# Designing a minibinder against a Myxococcaceae SRPBCC domain

How does a small protein grip a surface that is part strand, part helix and dotted with arginines? This site on a ligand-binding SRPBCC domain protein from Myxococcaceae offers backbone groups that need hydrogen-bond partners, nonpolar helical surface to cover and positive charges to accommodate. An 85-residue minibinder has to cope with all of them at once.

The target sequence is: MTTPQTARVTTFLTLEPQVAFEVFTEETNLWWRKGPRFRGSHAPDSVVRFEGGAGGRLVEEDSEGVFEIGRVLSWVPGAHLRFEWRGRNFAPGELTEVEVRFESAEGGTRVVLEHRGWESLRPDHPVRHGQDVAAFLAMMGMWWAGLTTALRTVASRPTPRVE

The starting binder is: MKDLKIKINGKYFFVSFIDEDDGKALPVLFDYDDEDSSKPLLVLDKIPADDETIDEAIEENIKNGNYTIVDSSLPEEEILKIINQ

Folding the sequences together gives this model.
């Protein structure tokens, strides 16, 4: 029960680390893909956003209210982000963390994302879809890899930064 | 590897990695031109997470058929045409 369960994904963005961090944290609703695979709300116009920076939180908001996905545990612009992650069907004590490192690399930023703490969830939790630990972690890796392709897409758009 | 954009037979792929505990990673290839794709086209057999050898290792796995074509928005035949000519 105490064996760590972690999914880790590495990808690259052709952006400076500070800009990559800003896209990740300030344009979250644009790249956090819609639909029941990626969002807990049934509303097609729900909003996923970070608020309050350091010491703040990640939330999903819809017409029924605000769901706190998790608290921000580390907020170092251009370098490091760590936040709690819970689904709407997590019991108390079932809590995971996402850590994101933004590492300077030639031509852009290496983004290393770790989603840890899955061992805190009961073995038969619905999020596991009946899979064993290895298959579940591979599924989470694929989930994050697929989600972060949207991050690359938003990062490549000609976005006015003076709004 | 300085750029996670890889060209195979005239087509670009975006590459992400699912990291494993043994210092290796599985390359995951997505269609570079499909902005809405959330599903990979193929997953390669794991390679050493070594920036100096990544490009060669990816090319070798594709050449040798060391990959799994995953459920995607493209038919399997189309993916095979791209990576095999």
């Amino acid at each position: 029960m105490t064996t760590p369960q972690t999914a880790r994904v590495t990808t690259f963005l052709t952006l400076e680390p500070q800009v990559a961090f800003e896209v990740f944290t300030e344009e979250t609703n644009l790249w956090w893909r819609k639909g029941p695979r990626f969002r807990g709300s049934h509303a097609p116009d729900s909003v996923v956003r970070f608020e309050g920076g350091a010491g703040g939180r990640l939330v999903e908001e819809d017409s029924e209210g605000v769901f706190e996905i998790g608290r921000v545990l580390s907020w170092v612009p251009g370098a490091h982000l760590r936040f709690e992650w819970r689904g709407r069907n997590f019991a108390p004590g079932e809590l995971t963390e996402v850590e994101v490192r933004f590492e300077s690399a030639e031509g852009g930023t290496r983004v290393v994302l770790e989603h840890r703490g899955w061992e805190s969830l009961r073995p038969d939790h619905p999020v596991r879809h009946g899979q064993d630990v290895a298959a579940f972690l591979a599924m989470m890796g694929m989930w994050w890899a697929g989600l972060t392709t949207a991050l690359r897409t938003v990062a490549s758009r000609p976005t006015p930064r003076v709004e | 590897m300085k750029d996670l954009k890889i060209k195979i037979n005239g087509k670009y792929f975006f590459v992400s990695f699912i990291d494993e505990d043994d210092g290796k990673a599985l390359p995951v290839l997505f269609d570079y031109d499909d902005e809405d794709s959330s599903k990979p086209l193929l997953v390669l057999d794991k390679i050493p997470a070594d920036d100096e050898t990544i490009d060669e290792a990816i090319e070798e796995n594709i050449k040798n058929g060391n990959y799994t074509i995953v459920d995607s928005s493209l038919p399997e035949e189309e993916i095979l045409k791209i990576i095999n000519q």

All structures here are computed, and whether binding rises or falls is a prediction that no measurement has confirmed. Each variant is built on and compared with the template, the best design so far. Substitutions always refer to the binder.

## The second strand and the flanking loops

Would you expect K2→E/Y32→I/S37→E to push affinity up or down?

Down, by prediction. In the template, K2 grazes the target's E106, Y32 grazes its R152, and S37 makes backbone hydrogen bonds with its R33 and T149. The variant has no reliable docked arrangement. A glutamate near E106 could be repelled, but the loss cannot be assigned to any one substitution.

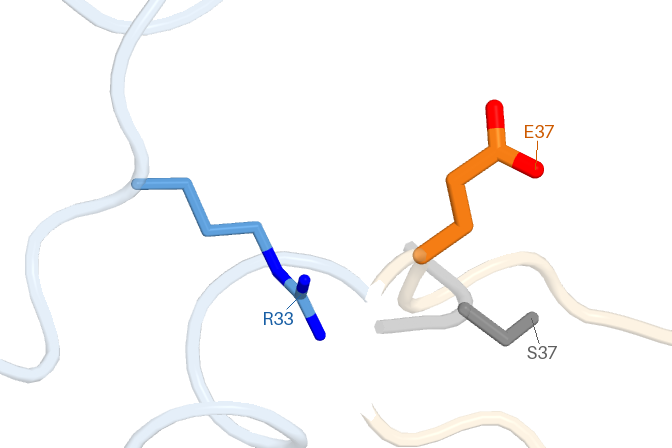
S37→E beside the target's R33, overlaid on the template's pose, with the old side chain gray, the new one orange and target residues blue. These views use one predicted model apiece and draw its polar contacts as dashes; the description keeps to bonds found in a majority of the models.

Does predicted binding survive V15→M intact?

No, it weakens. V15 lies in the binder's second strand and only brushes the target's T11, yet with methionine the complex becomes uncertain. So slight a contact explains little. Valine's branched side chain favors strands, and it may help hold this one in shape.

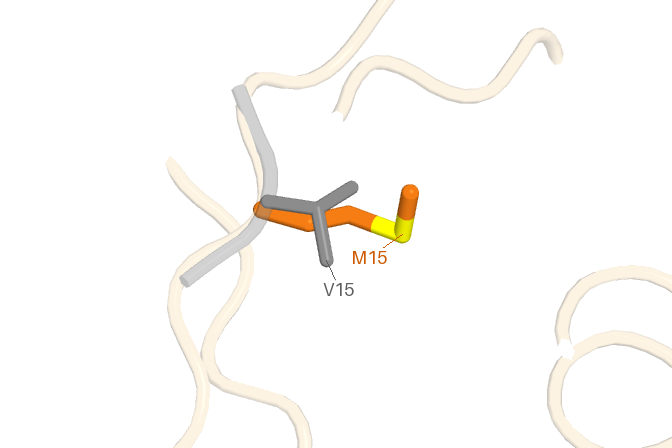
V15→M, with no target residue close enough to draw.

If F14→E/E35→D/S37→D were adopted, would it be worth keeping?

No, predicted binding declines sharply. The template's F14 rests against the target's R152, while its loop residues E35 and S37 lie by the target's R33. Acids might seem natural partners for these arginines, but no convincing complex forms. Losing the aromatic ring, a broad surface for an arginine to lie against, is one possible cause.

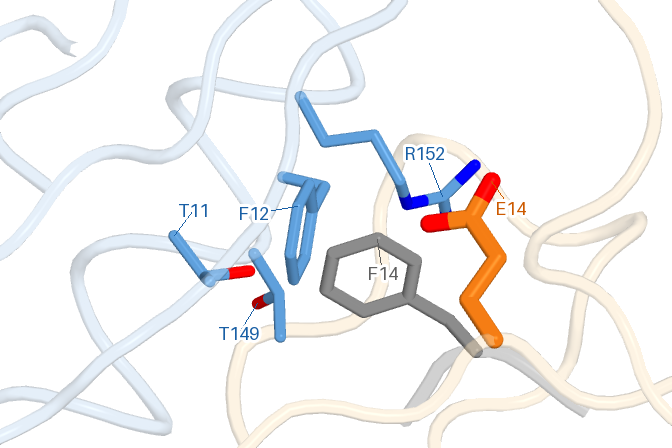
F14→E overlaid on the template's pose, with the target's T11, F12, T149 and R152.

Is binding diminished in the F17→Y variant?

Yes, the prediction is weaker. Both phenylalanine and tyrosine pair with the target's T10 backbone to backbone, and the binder's L4 even gains contact with the target's R152. These contacts do not account for the decline. The added hydroxyl may be awkward within the binder itself.

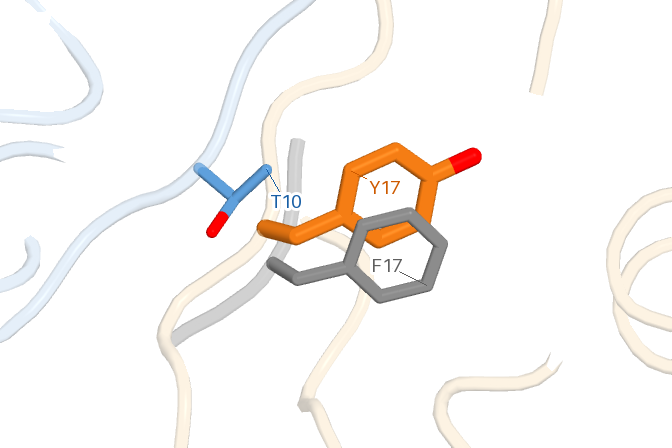
F17→Y beside the target's T10.

## The side facing the target's helix

True or false: Y32→D would boost predicted affinity.

False; it drops steeply. Y32, in a binder loop, only skims the target's R152, and aspartate leaves no dependable pose despite its complementary charge. Since the isoleucine-containing variant also fell, the tyrosine may support the loop's structure more than it grips the target.

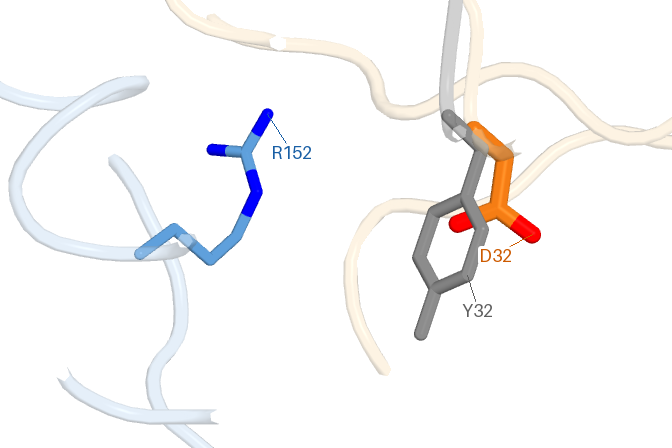
Y32→D near the target's R152.

Which way do you think D36→T moves affinity?

Far down, in the model. D36 makes a backbone hydrogen bond with the target's R33, and with threonine the binder has no clear placement. Aspartate often stabilizes tight turns, so a neutral, branched replacement may distort the loop, besides removing negative charge near an arginine.

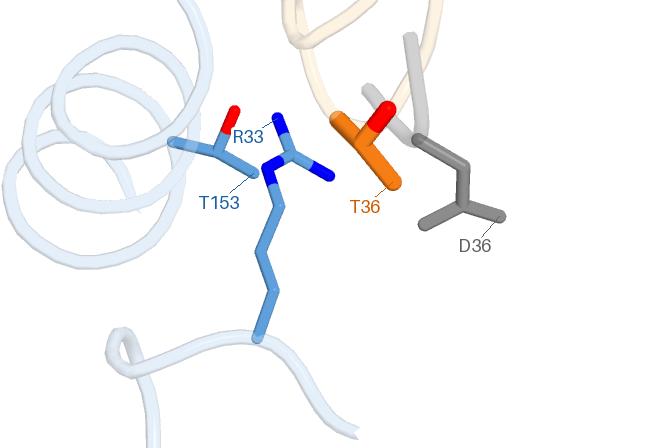
D36→T overlaid on the template's pose, with the target's R33 and T153.

Does binding come through P40→V unharmed?

No, it is predicted to weaken greatly. The binder's P40 sits against M142 on the target's helix, and the valine variant cannot be docked with confidence. Valine is also nonpolar, which suggests that proline's ring shape or its restraint on the loop backbone is what matters.

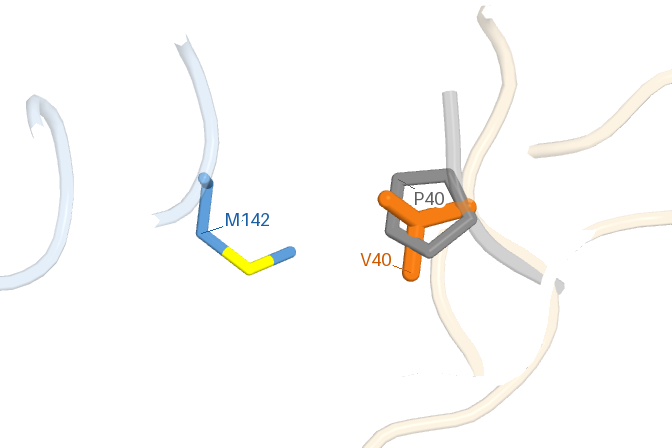
P40→V overlaid on the template's pose, next to the target's M142.

Would I18→T be worth adopting for binding purposes?

No, computed binding falls a long way. From the second strand, I18 covers the target's G141 and M142; with threonine, no trustworthy pose remains. Threonine keeps the branching but is shorter and polar, so it probably covers this greasy patch poorly.

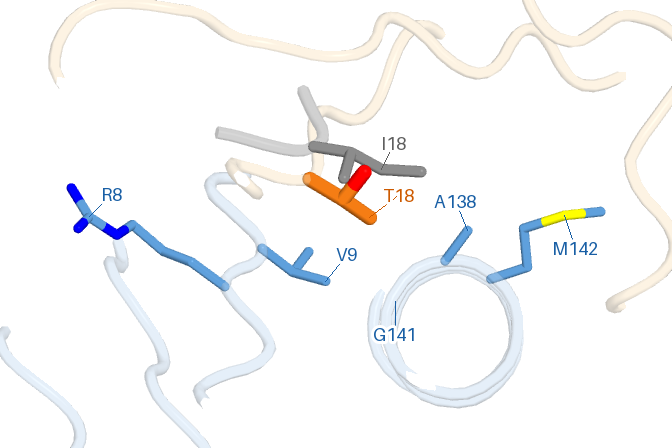
I18→T among the target's R8, V9, A138, G141 and M142.

## Around the central strand pairing

Does the L4→E/S16→T/S38→T variant bind less well?

No; predicted binding is enhanced. The binder's L4 lay against the target's T11 and F12, whereas E4 touches its F12 and T14 and hydrogen-bonds to the latter. The binder's T16 retains serine's hydrogen bond to the target's T11 and adds packing against T11 and A145. The binder's T38 still contacts the target's R33 and F38, giving up a hydrogen bond to R37 but reaching G146.

Each threonine adds a methyl group while keeping a hydroxyl, plausibly filling space beside small helix residues. The credit belongs to the three substitutions together, and all are carried forward as the new template.

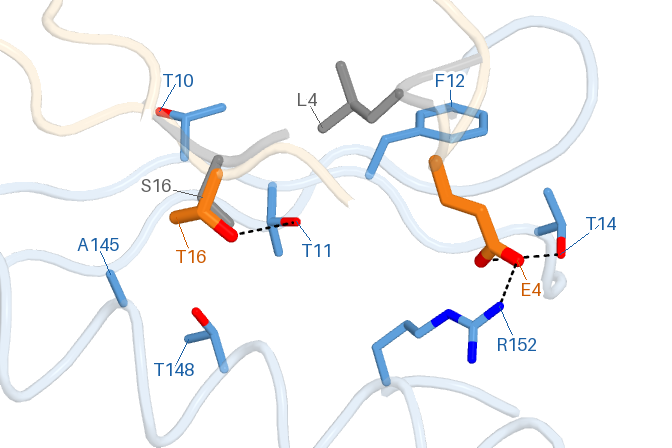
S16→T and L4→E, with target residues including T11, F12, T14 and A145.

True or false: F14→L/E35→Q/D51→N would raise affinity.

False; the prediction is much lower. In this template, F14 lies against the target's T149 and R152, E35 makes backbone hydrogen bonds with its R33 and T153, and D51 forms a salt bridge with its R110. The variant has no credible pose. It loses an aromatic ring and two negative charges, any of which could matter on an arginine-rich surface.

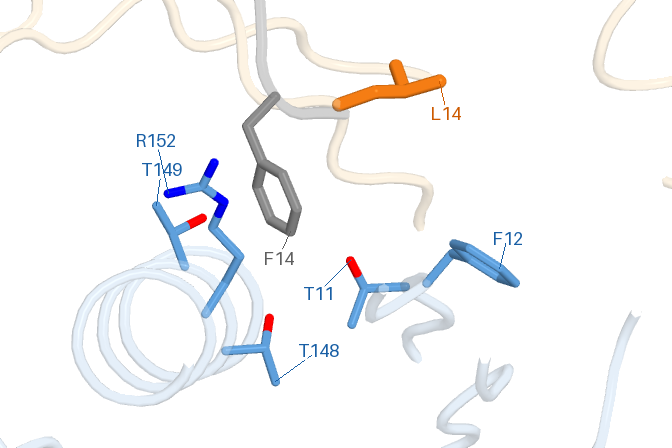
F14→L overlaid on the template's pose, with target residues including T149 and R152.

What is your guess for D19→E/K39→R/V43→I, up or down?

Steeply down, as modelled, with no settled complex. The template's D19 pairs with the backbone of the target's R8, forms a salt bridge with its side chain and hydrogen-bonds to its T10. K39 brushes the target's R37, and V43 meets its M142. Each substitution preserves chemical character but adds size, so the fit may be too exact for that, though no single culprit is isolated.

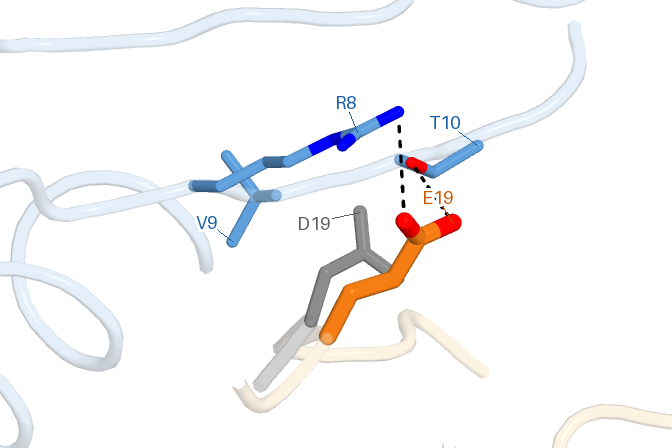
D19→E beside the target's R8, V9 and T10.

Does binding withstand T16→S/T38→D/P40→V?

No, it is predicted to suffer badly, and the docking becomes unreliable. Serine removes the methyl from a residue nestled against the target's T11 and A145, while aspartate puts charge where threonine met the target's R33, F38 and G146. P40→V was already very damaging alone, so it could explain the result without the others.

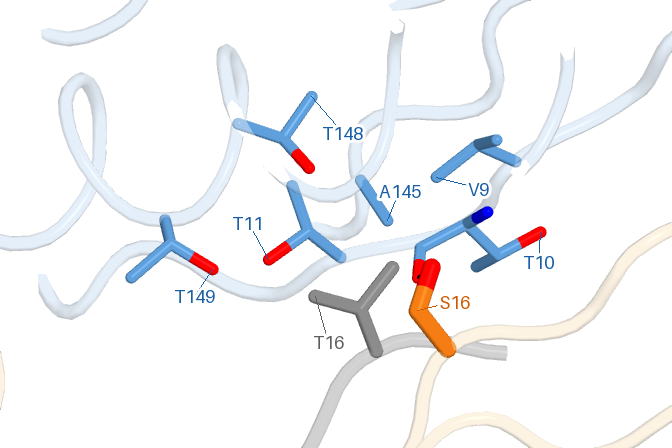
T16→S, with target residues including T10, T11 and A145.

If T16→Q/T38→Q/P40→R were adopted, would it earn its place?

No, expected binding declines heavily. Compact binder residues that fit against the target's A145, G146 and M142 give way to long, polar ones, and no firm pose emerges. Crowding is plausible, but the proline is lost again too, which clouds any verdict on the glutamines.

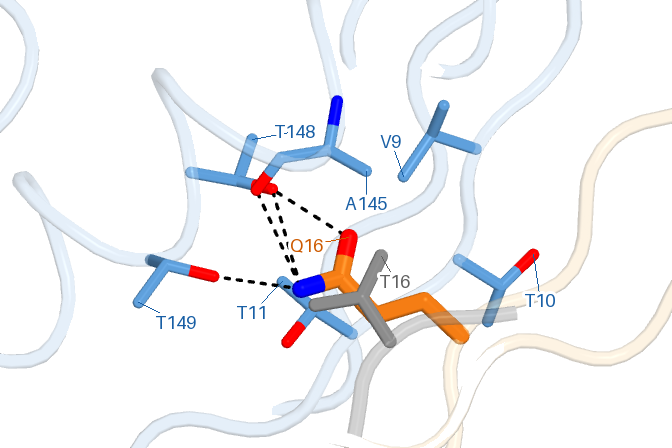
T16→Q, with target residues including T11, A145 and T149.

## The rim of the interface

Is binding reduced in the K2→E/F14→D/D51→S variant?

Yes, the computed binding is reduced. The binder adopts a different pose in which none of the new residues keeps a steady target contact. Gone are K2's light touch on the target's F12 and E106, F14's packing against its T149 and R152, and D51's salt bridge with its R110. Those outlying contacts may together help orient the binder.

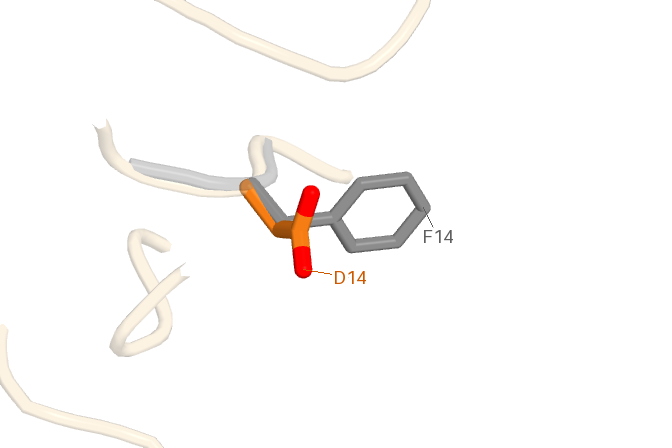
F14→D, with the template overlaid on the new pose and no target residue close enough to draw.

True or false: S37→P would strengthen binding.

False; predicted affinity plunges. S37 now only grazes the target's T149, yet proline leaves the complex ill defined. Proline restricts the backbone and lacks an amide hydrogen. As the variants with glutamate or aspartate here also fell, this loop may depend on a small, neutral, adaptable residue.

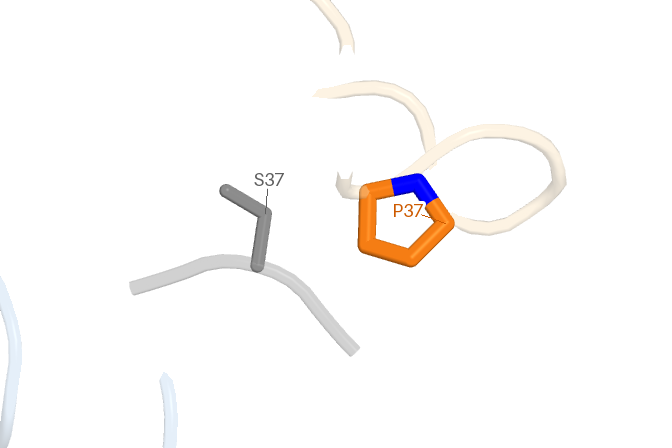
S37→P overlaid on the template's pose, with no target residue close enough to draw.

Would you say D3→L sends affinity up or down?

Up, and by a large predicted margin. D3, near the binder's N-terminus, skims the target's F12 and T14, while leucine skims only F12. The binder's K2 now packs against that phenylalanine, and its E4 loses both packing and the hydrogen bond with the target's T14. These modest shifts do not fully explain the gain. Removing a charge beside an aromatic ring may let the terminal segment settle better. This variant becomes the template.

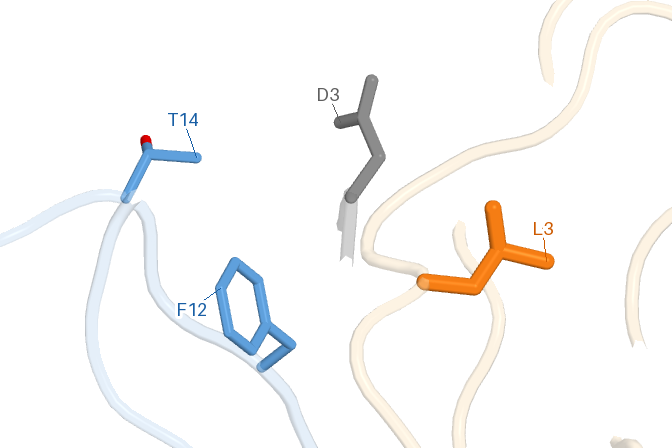
D3→L beside the target's F12 and T14.

Does predicted binding survive T68→K intact?

Yes, it stays about level. Position 68 is in the binder's fifth strand, and neither threonine nor lysine makes a lasting contact with the target. The added charge appears to be tolerated there but brings no clear benefit, so the template keeps T68.

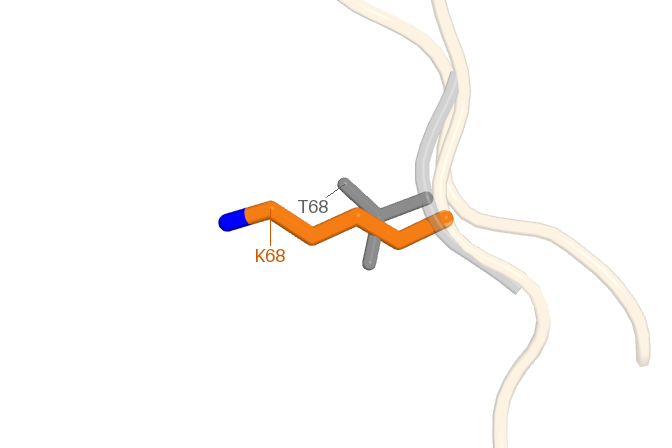
T68→K, with no target residue close enough to draw.

## The whole interface

The best design carries D3→L/L4→E/S16→T/S38→T. It is predicted to bind far better than the starting binder, with a confidently modelled interface.

Its sequence is: MKLEKIKINGKYFFVTFIDEDDGKALPVLFDYDDEDSTKPLLVLDKIPADDETIDEAIEENIKNGNYTIVDSSLPEEEILKIINQ

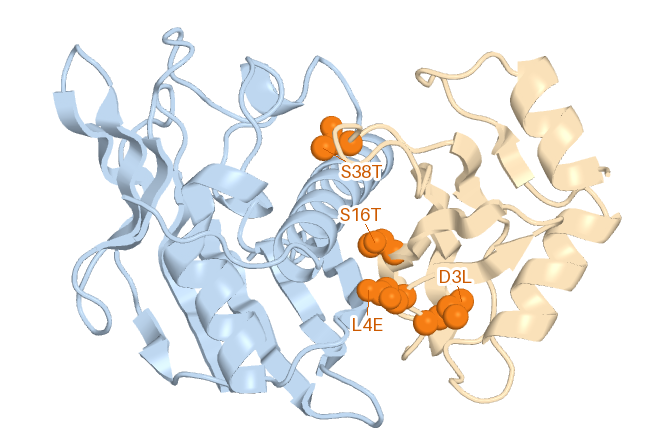
The final complex, with the target pale blue, the binder pale orange and the side chains that differ from the start as orange spheres.

What, then, does this target want from a binder? The predictions favor a strand that pairs with the target's R8 and T10 through binder positions 19 and 17, with aspartate at 19 for the salt bridge and phenylalanine rather than tyrosine at 17. They favor nonpolar cover for the target's helix: the binder's I18, V28, P40 and V43 around M142, and its F30 over A145, G146 and T149. Compact threonines at binder positions 16 and 38 suit the space beside the helix, though their benefit appears only in combination with E4.

At the rim, the final model places the binder's aromatic F14 against the target's R152, and its acidic E35 and D51 in salt bridges with R157 and R110. Leucine is favored over aspartate at binder position 3, while the neighboring K2 lies against the target's F12 and pairs with its E106.

The predictions argue against making I18 polar, replacing P40, or adding acids simply because an arginine is near. They also favor keeping the binder's V15, Y32, D36 and S37, which may shape its strand and loops even where they hardly touch the target.